A phenylalanine sits on a loop of our target, between a second phenylalanine on the adjoining strand and a polar stretch of glutamate, serine and histidine. The target is a Glc-family PTS system IIA component from Bacillota, and the binder is a nanobody of 120 residues. Every structure and outcome here comes from computer prediction, and none from a measurement.

Here is the target: MGIFKKKIEINCPIEGKVSPLEYCPDEVFSKGMTGEGVVIFPTGNIVYAPYDCKVEFIFESKHAIALKGSGIECLIHVGLDTNVLKGNGFKVFVEAGENVKQGDKLIEFDIMVLKKHHCIDATPFVFTNLNRRDITVDQYGMVDANIPFITIERK

And here is the starting nanobody: EVQLLESGGGLVQPGGSLRLSCAASGFTDMVLNDSWVRQAPGKGPEWVSAIYGLTDSIDYADSVKGRFTISRDNSKNTLYLQMNSLRAEDTAVYYCAKLELEGDTVKYYRGQGTLVTVSS

Predicted structure:
Amino acid sequence: MGIFKKKIEINCPIEGKVSPLEYCPDEVFSKGMTGEGVVIFPTGNIVYAPYDCKVEFIFESKHAIALKGSGIECLIHVGLDTNVLKGNGFKVFVEAGENVKQGDKLIEFDIMVLKKHHCIDATPFVFTNLNRRDITVDQYGMVDANIPFITIERK
Amino acid sequence: EVQLLESGGGLVQPGGSLRLSCAASGFTDMVLNDSWVRQAPGKGPEWVSAIYGLTDSIDYADSVKGRFTISRDNSKNTLYLQMNSLRAEDTAVYYCAKLELEGDTVKYYRGQGTLVTVSS
Repeated sequence: MGIFKKKIEINCPIEGKVSPLEYCPDEVFSKGMTGEGVVIFPTGNIVYAPYDCKVEFIFESKHAIALKGSGIECLIHVGLDTNVLKGNGFKVFVEAGENVKQGDKLIEFDIMVLKKHHCIDATPFVFTNLNRRDITVDQYGMVDANIPFITIERK
Repeated sequence: EVQLLESGGGLVQPGGSLRLSCAASGFTDMVLNDSWVRQAPGKGPEWVSAIYGLTDSIDYADSVKGRFTISRDNSKNTLYLQMNSLRAEDTAVYYCAKLELEGDTVKYYRGQGTLVTVSS
């Protein structure tokens, strides 16, 4: 019988195709160096808070956001090599230190700007403090934003 | 740019102890995790332990819980792994690794490793 055993449901933060993380065409993510997670190929253009959390850090170029809450750390990194855009095509709706609720809008991005600069739109969603045993991906394939799709069991 | 240098490996008998060190050169904006990974001959990499920067939590692989202790001395920019009650199956090259933010970029660094051999 586990002390502190708790299941937490995580919503999909971006409408898109959810694939296993090993399909991400960036080895830092696909080899699990950042933790367990998924890669999302977006069909939507808005990043939503996947659970009730605090915004820990927003990258200077606004392409990625680190979140913390309920003993979970996660990173949402919109596209690959998108730091080179220097914020072009990104709009942030929150500030570092802010508490957000599941479903709150965090980042809006313009896929045409990514395309113009030849950035790949693969978007890692990773849990940076969880190891291979703590997450279950309940749904792969096309997933709408704000739909539960990952279950995390905390020990 | 961060460089990592492991030390403290060597030959030890079963039941013995070793303390590994990982000296980091350079400074970073934010450390997401500091970790130890090992690779036994002919096997794939195995995660051993980590200190997670956002939660300040520590975790261990089941195979080493109760025997190994990870720690960090920020004043020396050094990560440690105290390994007690060593077994033959702990024989591996041990790497320290650092996942961090450098400005707008997620960076992963791994050292060259230090060999630990547990043998009679």

Numbering runs sequentially along each chain, rather than by an antibody scheme. At the start, the target's loop residue Phe59 meets Leu101, Asp104 and Val106 from the binder's CDR3. CDR1 reaches the target's Phe57, while CDR2 lies against its Glu56, Lys68 and Glu73 and the loop around Thr128. Each mutant is built on the best design so far and compared with it.

We begin with Y52F and L101D, which are predicted to destabilize the complex severely. Before the edits, the binder's Tyr52 rests on target Thr128 and Asn129, and its Leu101 on Phe57 and Phe59. Afterward, the nanobody cannot be placed reliably. A charge against those aromatic rings is a plausible cause, though the tyrosine's hydroxyl disappears too.

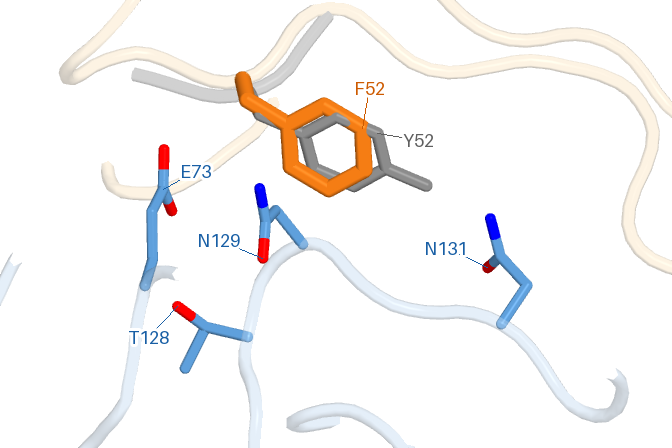
Y52F is laid onto the earlier pose, with the old side chain gray, the new one orange, and target Glu73, Thr128, Asn129 and Asn131 blue. Only one of the repeated predictions is pictured each time, with dashes for its possible hydrogen bonds; the discussion ignores those that don't recur across predictions.

With Y52R and L101Y, predicted affinity falls. The same contacts are at stake, now with a long cation at binder position 52 and a bulky ring at 101. No dependable pose emerges, so we cannot apportion the damage.

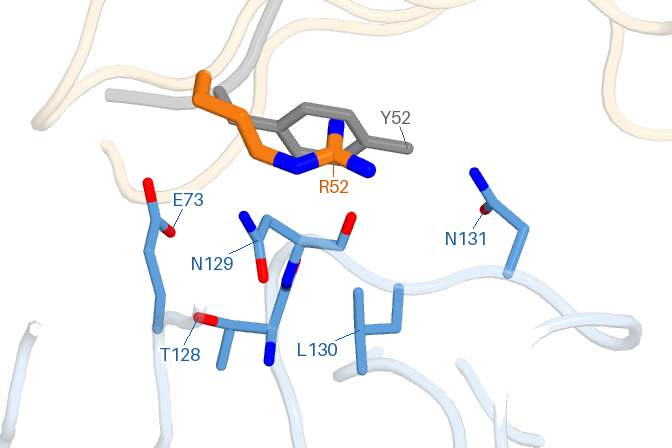
Y52R is overlaid on the earlier pose near target Glu73, Thr128, Asn129 and Asn131.

Next come M30I and T105S, and computed binding goes up. The binder's Ile30 lies on target Phe57 as methionine did, and its Ser105, like the threonine, only grazes Phe59 and Asn83. Next door, binder Asp104 gains contact with Asn83. A stiffer hydrophobic side chain may suit the ring, or the smaller serine may let CDR3 settle. We carry both edits forward.

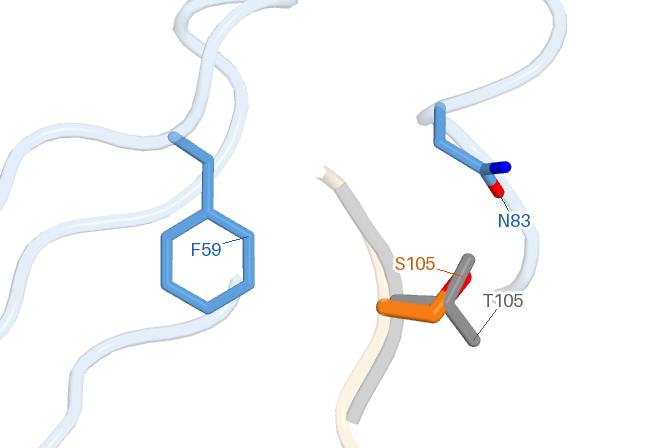
T105S appears beside target Phe59 and Asn83.

L101Y on its own is strongly disfavored by the calculation. Leucine fits against the target's Phe57 and Phe59, whereas tyrosine leaves the binding arrangement uncertain. Aromatic partners need not welcome another ring, and I infer that this one is too large or too polar at its tip.

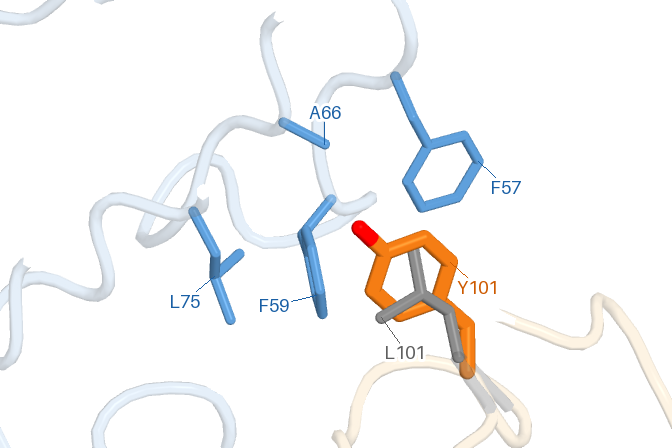
L101Y is shown with target Phe57, Phe59, Ala66 and Leu75.

Now take N33Q, in CDR1, which is predicted to stabilize the complex. Asparagine hardly reaches the target's Thr128, but glutamine hydrogen-bonds to the backbone of both Thr34 and Thr128. One extra methylene apparently brings the amide within range. The binder's Tyr52 also gains a hydrogen bond to target Asn131, and its Asp59 a contact with Arg132. This edit stays.

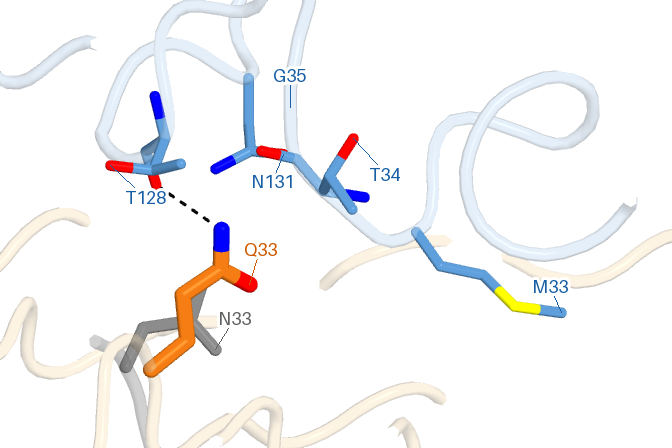
N33Q is drawn among target Met33, Thr34, Gly35, Thr128 and Asn131.

Combine D59P with V106I, and predicted affinity falls steeply. In the best design so far, binder Asp59 forms a salt bridge with target Arg132, and binder Val106 touches Phe59. The mutant has no trustworthy pose. Proline removes the charge and constrains the backbone, while isoleucine adds bulk, and either could be responsible.

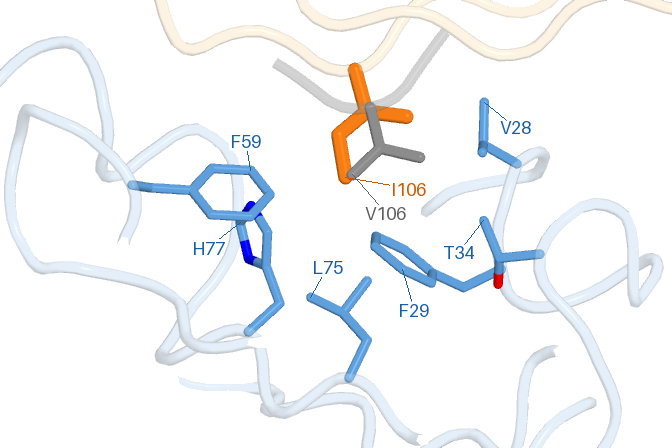
V106I is shown with target Val28, Phe29, Phe59 and their neighbors.

Q33T with L54R sends computed binding far down. The binder's Gln33 had its bonds to the target backbone, and its Leu54 lay against Glu56 and Glu73, with backbone hydrogen bonds to Lys68 and Glu73. Threonine is probably too short to replace glutamine, and arginine might be repelled by Lys68 despite the nearby acids. Without a reliable pose, these remain guesses.

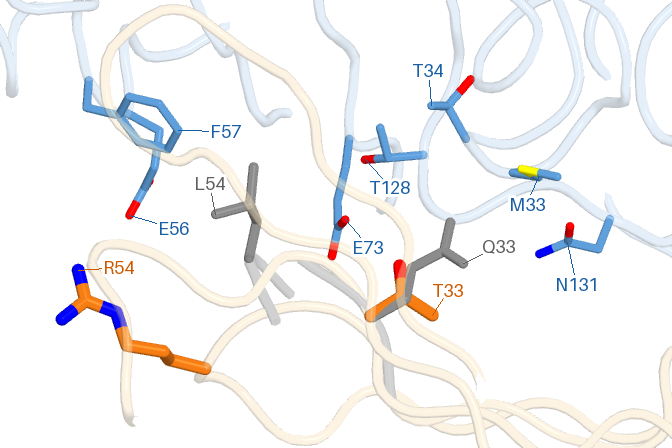
L54R and Q33T are set on the earlier pose near target Thr34, Glu56, Phe57, Glu73 and Thr128.

The calculation heavily disfavors T55Q with Y108M. Binder Thr55 touches target Lys68 and hydrogen-bonds to Glu73, while binder Tyr108 covers Val28 and Met33. Replacing a compact hydroxyl side chain and a broad ring with flexible chains may loosen both patches, but the mutant's placement is too uncertain to tell.

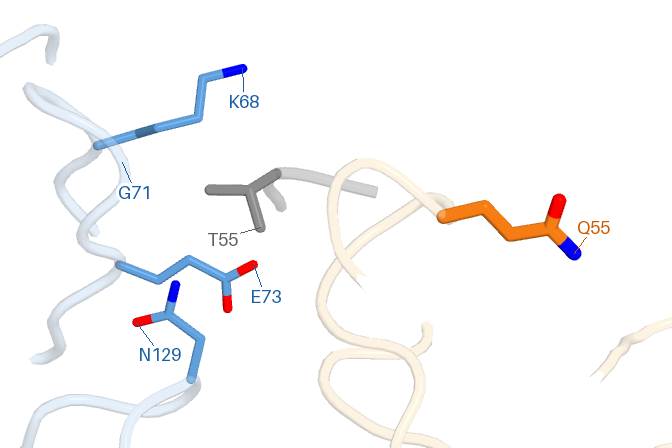
T55Q is superimposed on the earlier pose beside target Lys68, Gly71, Glu73 and Asn129.

I30M and Q33N together are predicted to destabilize the complex greatly. Methionine still meets the target's Phe57, but asparagine gives up the backbone bonds to Thr34 and Thr128. The binder's Tyr52 loses its bond to target Asn131, and its framework Trp47 leaves Asn131 and Arg132. This supports the idea that reach matters at position 33, although both positions revert at once.

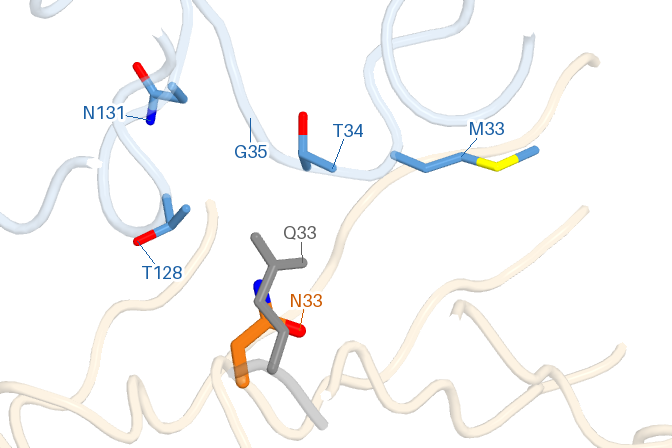
Q33N appears with target Met33, Thr34, Gly35, Thr128 and Asn131.

With the single edit D104S, predicted affinity falls sharply. The binder's Asp104 hydrogen-bonds to the backbone of target Glu60 and Ser61, to the Ser61 side chain and, through its own backbone, to His63. With serine, no convincing pose is found. That network seems worth the cost of holding a carboxylate near the like-charged Glu60.

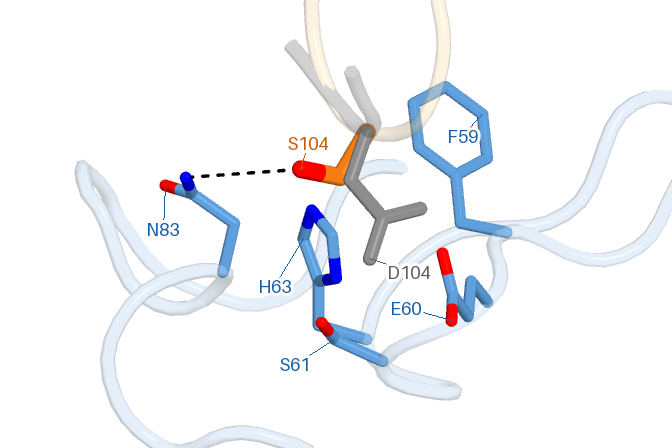
D104S is shown against target Phe59, Glu60, Ser61, His63 and Asn83.

For Y52Q plus D56H, computed binding goes down a long way. Binder residue 52 leaves the target's Thr128 loop to lean on Glu73, and His56 finds no steady partner where aspartate had brushed Glu73. The nanobody shifts: its Glu46 gains a salt bridge to target Arg133, and its Trp47 trades Arg132 for Asn129 and a backbone bond to Asn131. Those gains apparently fail to cover the losses, which include binder Leu54's backbone bonds to Lys68 and Glu73.

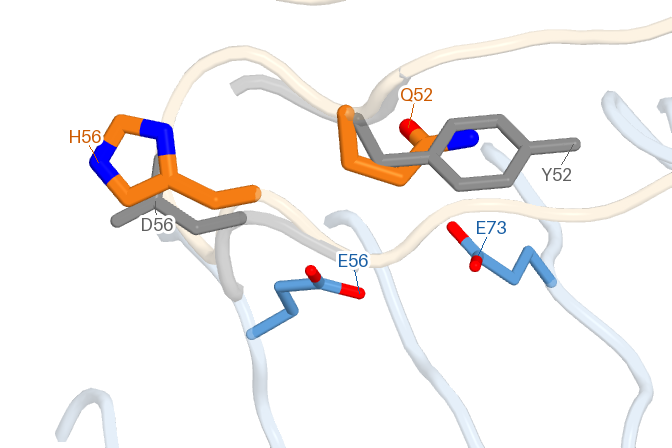
Y52Q and D56H are seen near target Glu56 and Glu73, with the old binder laid onto the new pose.

L32D paired with D104S is strongly disfavored in the prediction. Binder Leu32 only skims target Glu73, but an aspartate there could bring like charges together. The pose is unresolved, and since D104S already does great harm alone, we learn little about position 32.

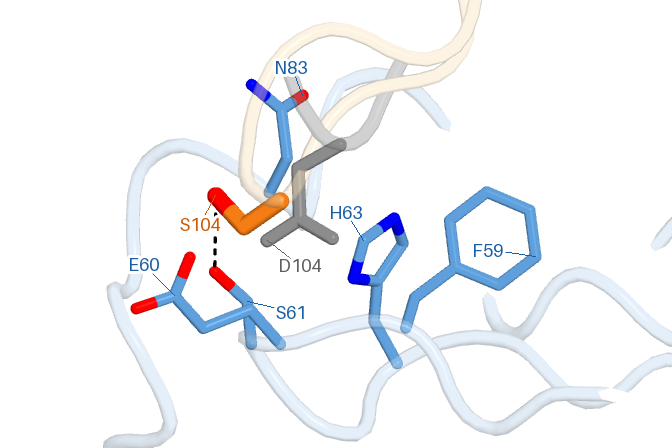
D104S is drawn with target Phe59, Glu60, Ser61, His63 and Asn83.

D104I and V106M bring a large fall in predicted affinity. Isoleucine cannot supply aspartate's side-chain hydrogen bonds to the target's Glu60 and Ser61, and methionine puts a longer chain where valine met Phe59. I suspect the lost bonds, though there is no credible pose to check.

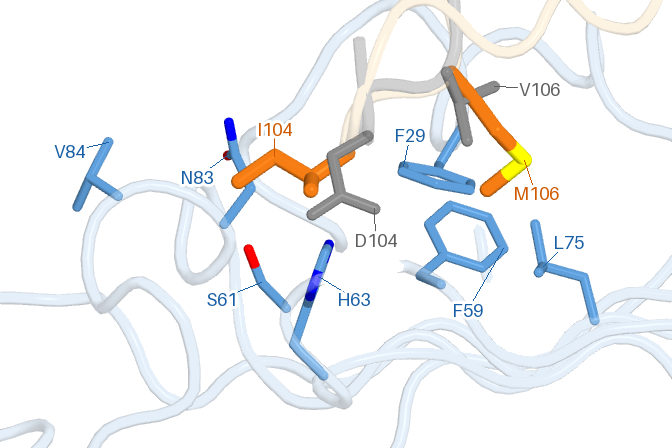
D104I and V106M are placed on the earlier pose near target Phe29, Phe59, Ser61, His63 and Asn83.

Turning to CDR2, L54Q with D59Q is predicted to destabilize the complex markedly. One glutamine replaces the leucine lying along target Glu56 and Glu73, and the other removes the charge that paired with Arg132. Either loss might explain why the binder no longer docks in a well-defined way.

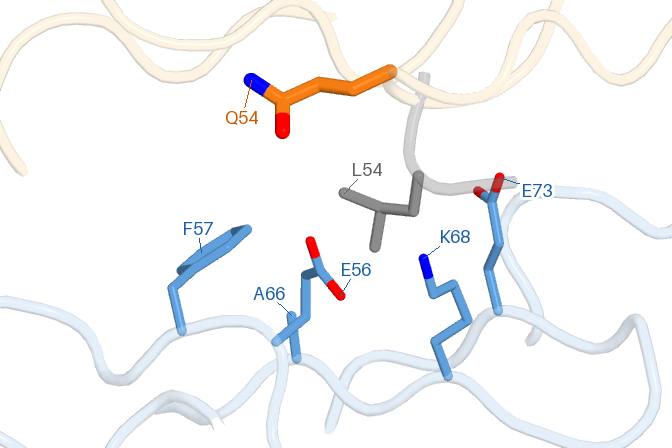
L54Q is overlaid on the earlier pose among target Glu56, Phe57, Lys68 and Glu73.

With Y52N and L101I, predicted affinity rises. Where tyrosine lay on the target's Thr128 loop, the binder's Asn52 now hydrogen-bonds to Glu56 and Glu73, and its Ile101 keeps the contacts with Phe57 and Phe59. The pose moves, so that binder Ser57 bonds to target Lys68 as Leu54's backbone lets go of it. Binder Trp47 transfers its packing from Asn131 and Arg132 to Asn129, and gains a backbone bond to Asn131. A short amide may fit the acidic pair better than the glutamine we saw earlier, but each came with another edit. Both Y52N and L101I are carried forward.

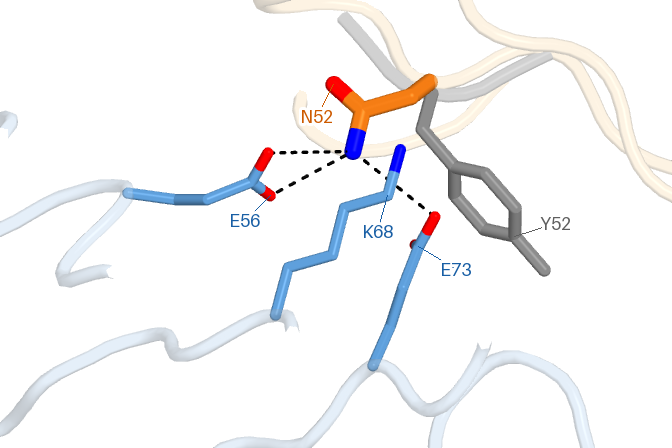
Y52N is shown with target Glu56, Lys68 and Glu73, the old binder laid onto the new pose.

D104N makes computed binding go down drastically. Asparagine has nearly the shape of aspartate, yet the nanobody loses its well-defined placement. The likely lesson is that the target's loop at Glu60 and Ser61 prefers a charged group with both oxygens able to accept hydrogen bonds.

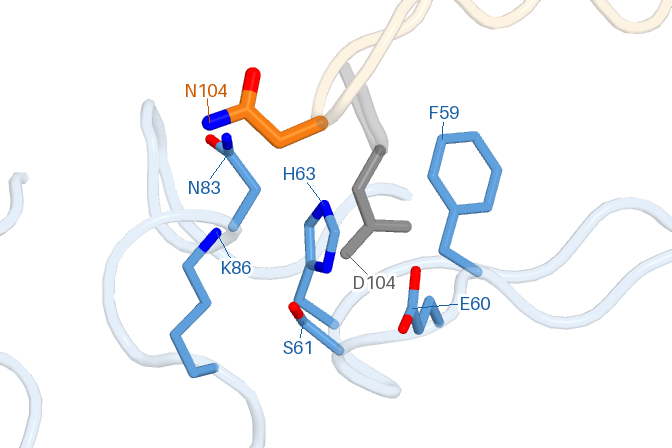
D104N is set on the earlier pose beside target Glu60, Ser61, His63, Asn83 and Lys86.

I101L is disfavored by the calculation. Leucine still touches the target's Phe57 and Phe59, but binder Asp104 loses its packing against Ser61 and Asn83 and sits farther from Glu60's charge. This isolates a benefit of isoleucine in the present design, perhaps because branching near the backbone helps position CDR3.

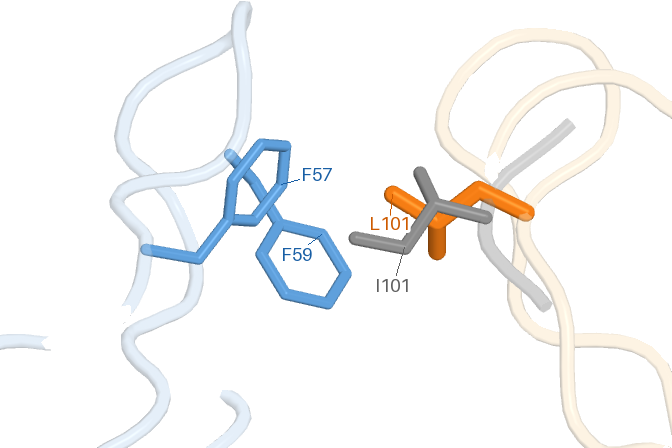
I101L appears next to target Phe57 and Phe59.

S57F together with D104G is predicted to destabilize the complex badly. Phenylalanine lacks the hydroxyl that bonded to target Lys68, and glycine removes the carboxylate held by Glu60 and Ser61. No firm pose remains, and the other mutants at binder position 104 suggest that glycine alone could account for that.

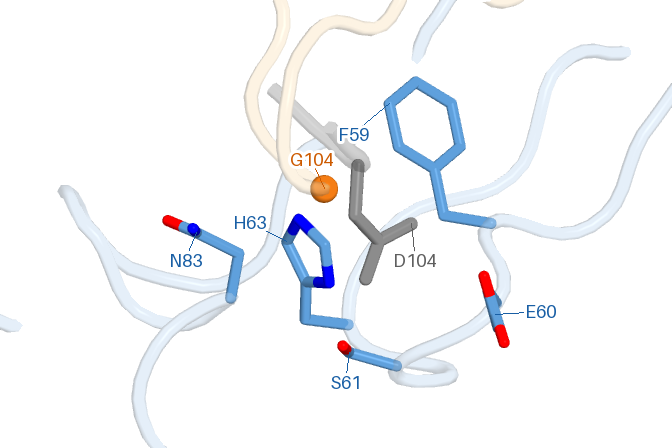
D104G is superimposed on the earlier pose with target Phe59, Glu60, Ser61, His63 and Asn83.

So the best design overall carries M30I, N33Q, Y52N, L101I and T105S. Its computed binding is far better than that of the start, and its interface is predicted with confidence.

Here is its sequence: EVQLLESGGGLVQPGGSLRLSCAASGFTDIVLQDSWVRQAPGKGPEWVSAINGLTDSIDYADSVKGRFTISRDNSKNTLYLQMNSLRAEDTAVYYCAKLEIEGDSVKYYRGQGTLVTVSS

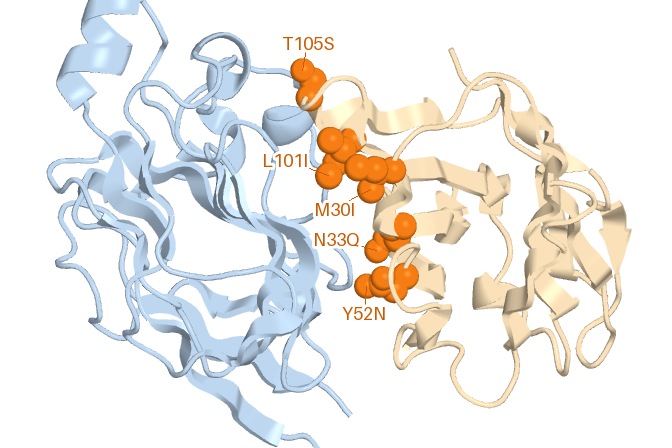
The whole final complex has the target in pale blue and the binder in pale orange, with orange spheres for side chains that differ from the start.

What does this target want from a binder? Most clearly, the predictions favor aspartate at binder position 104, bonded into the target's loop at Glu60 and Ser61. Around the target's Phe57 and Phe59 they favor medium-sized aliphatic side chains, with isoleucine preferred to leucine at 101, and with the binder's Ile30 and Val106 alongside. At binder position 33 they favor glutamine, long enough to reach the target backbone at Thr128. Facing the target's Glu56, Glu73 and Lys68, the favored design offers small polar groups, Asn52 and Ser57, though neither is tested alone.

The predictions argue against replacing the binder's carboxylate at 104, even with its amide, against tyrosine and probably a charge at 101, and against shortening residue 33. Edits at binder positions 54, 55, 59, 106 and 108 appear only in disfavored pairs, so the case for keeping those side chains is more tentative.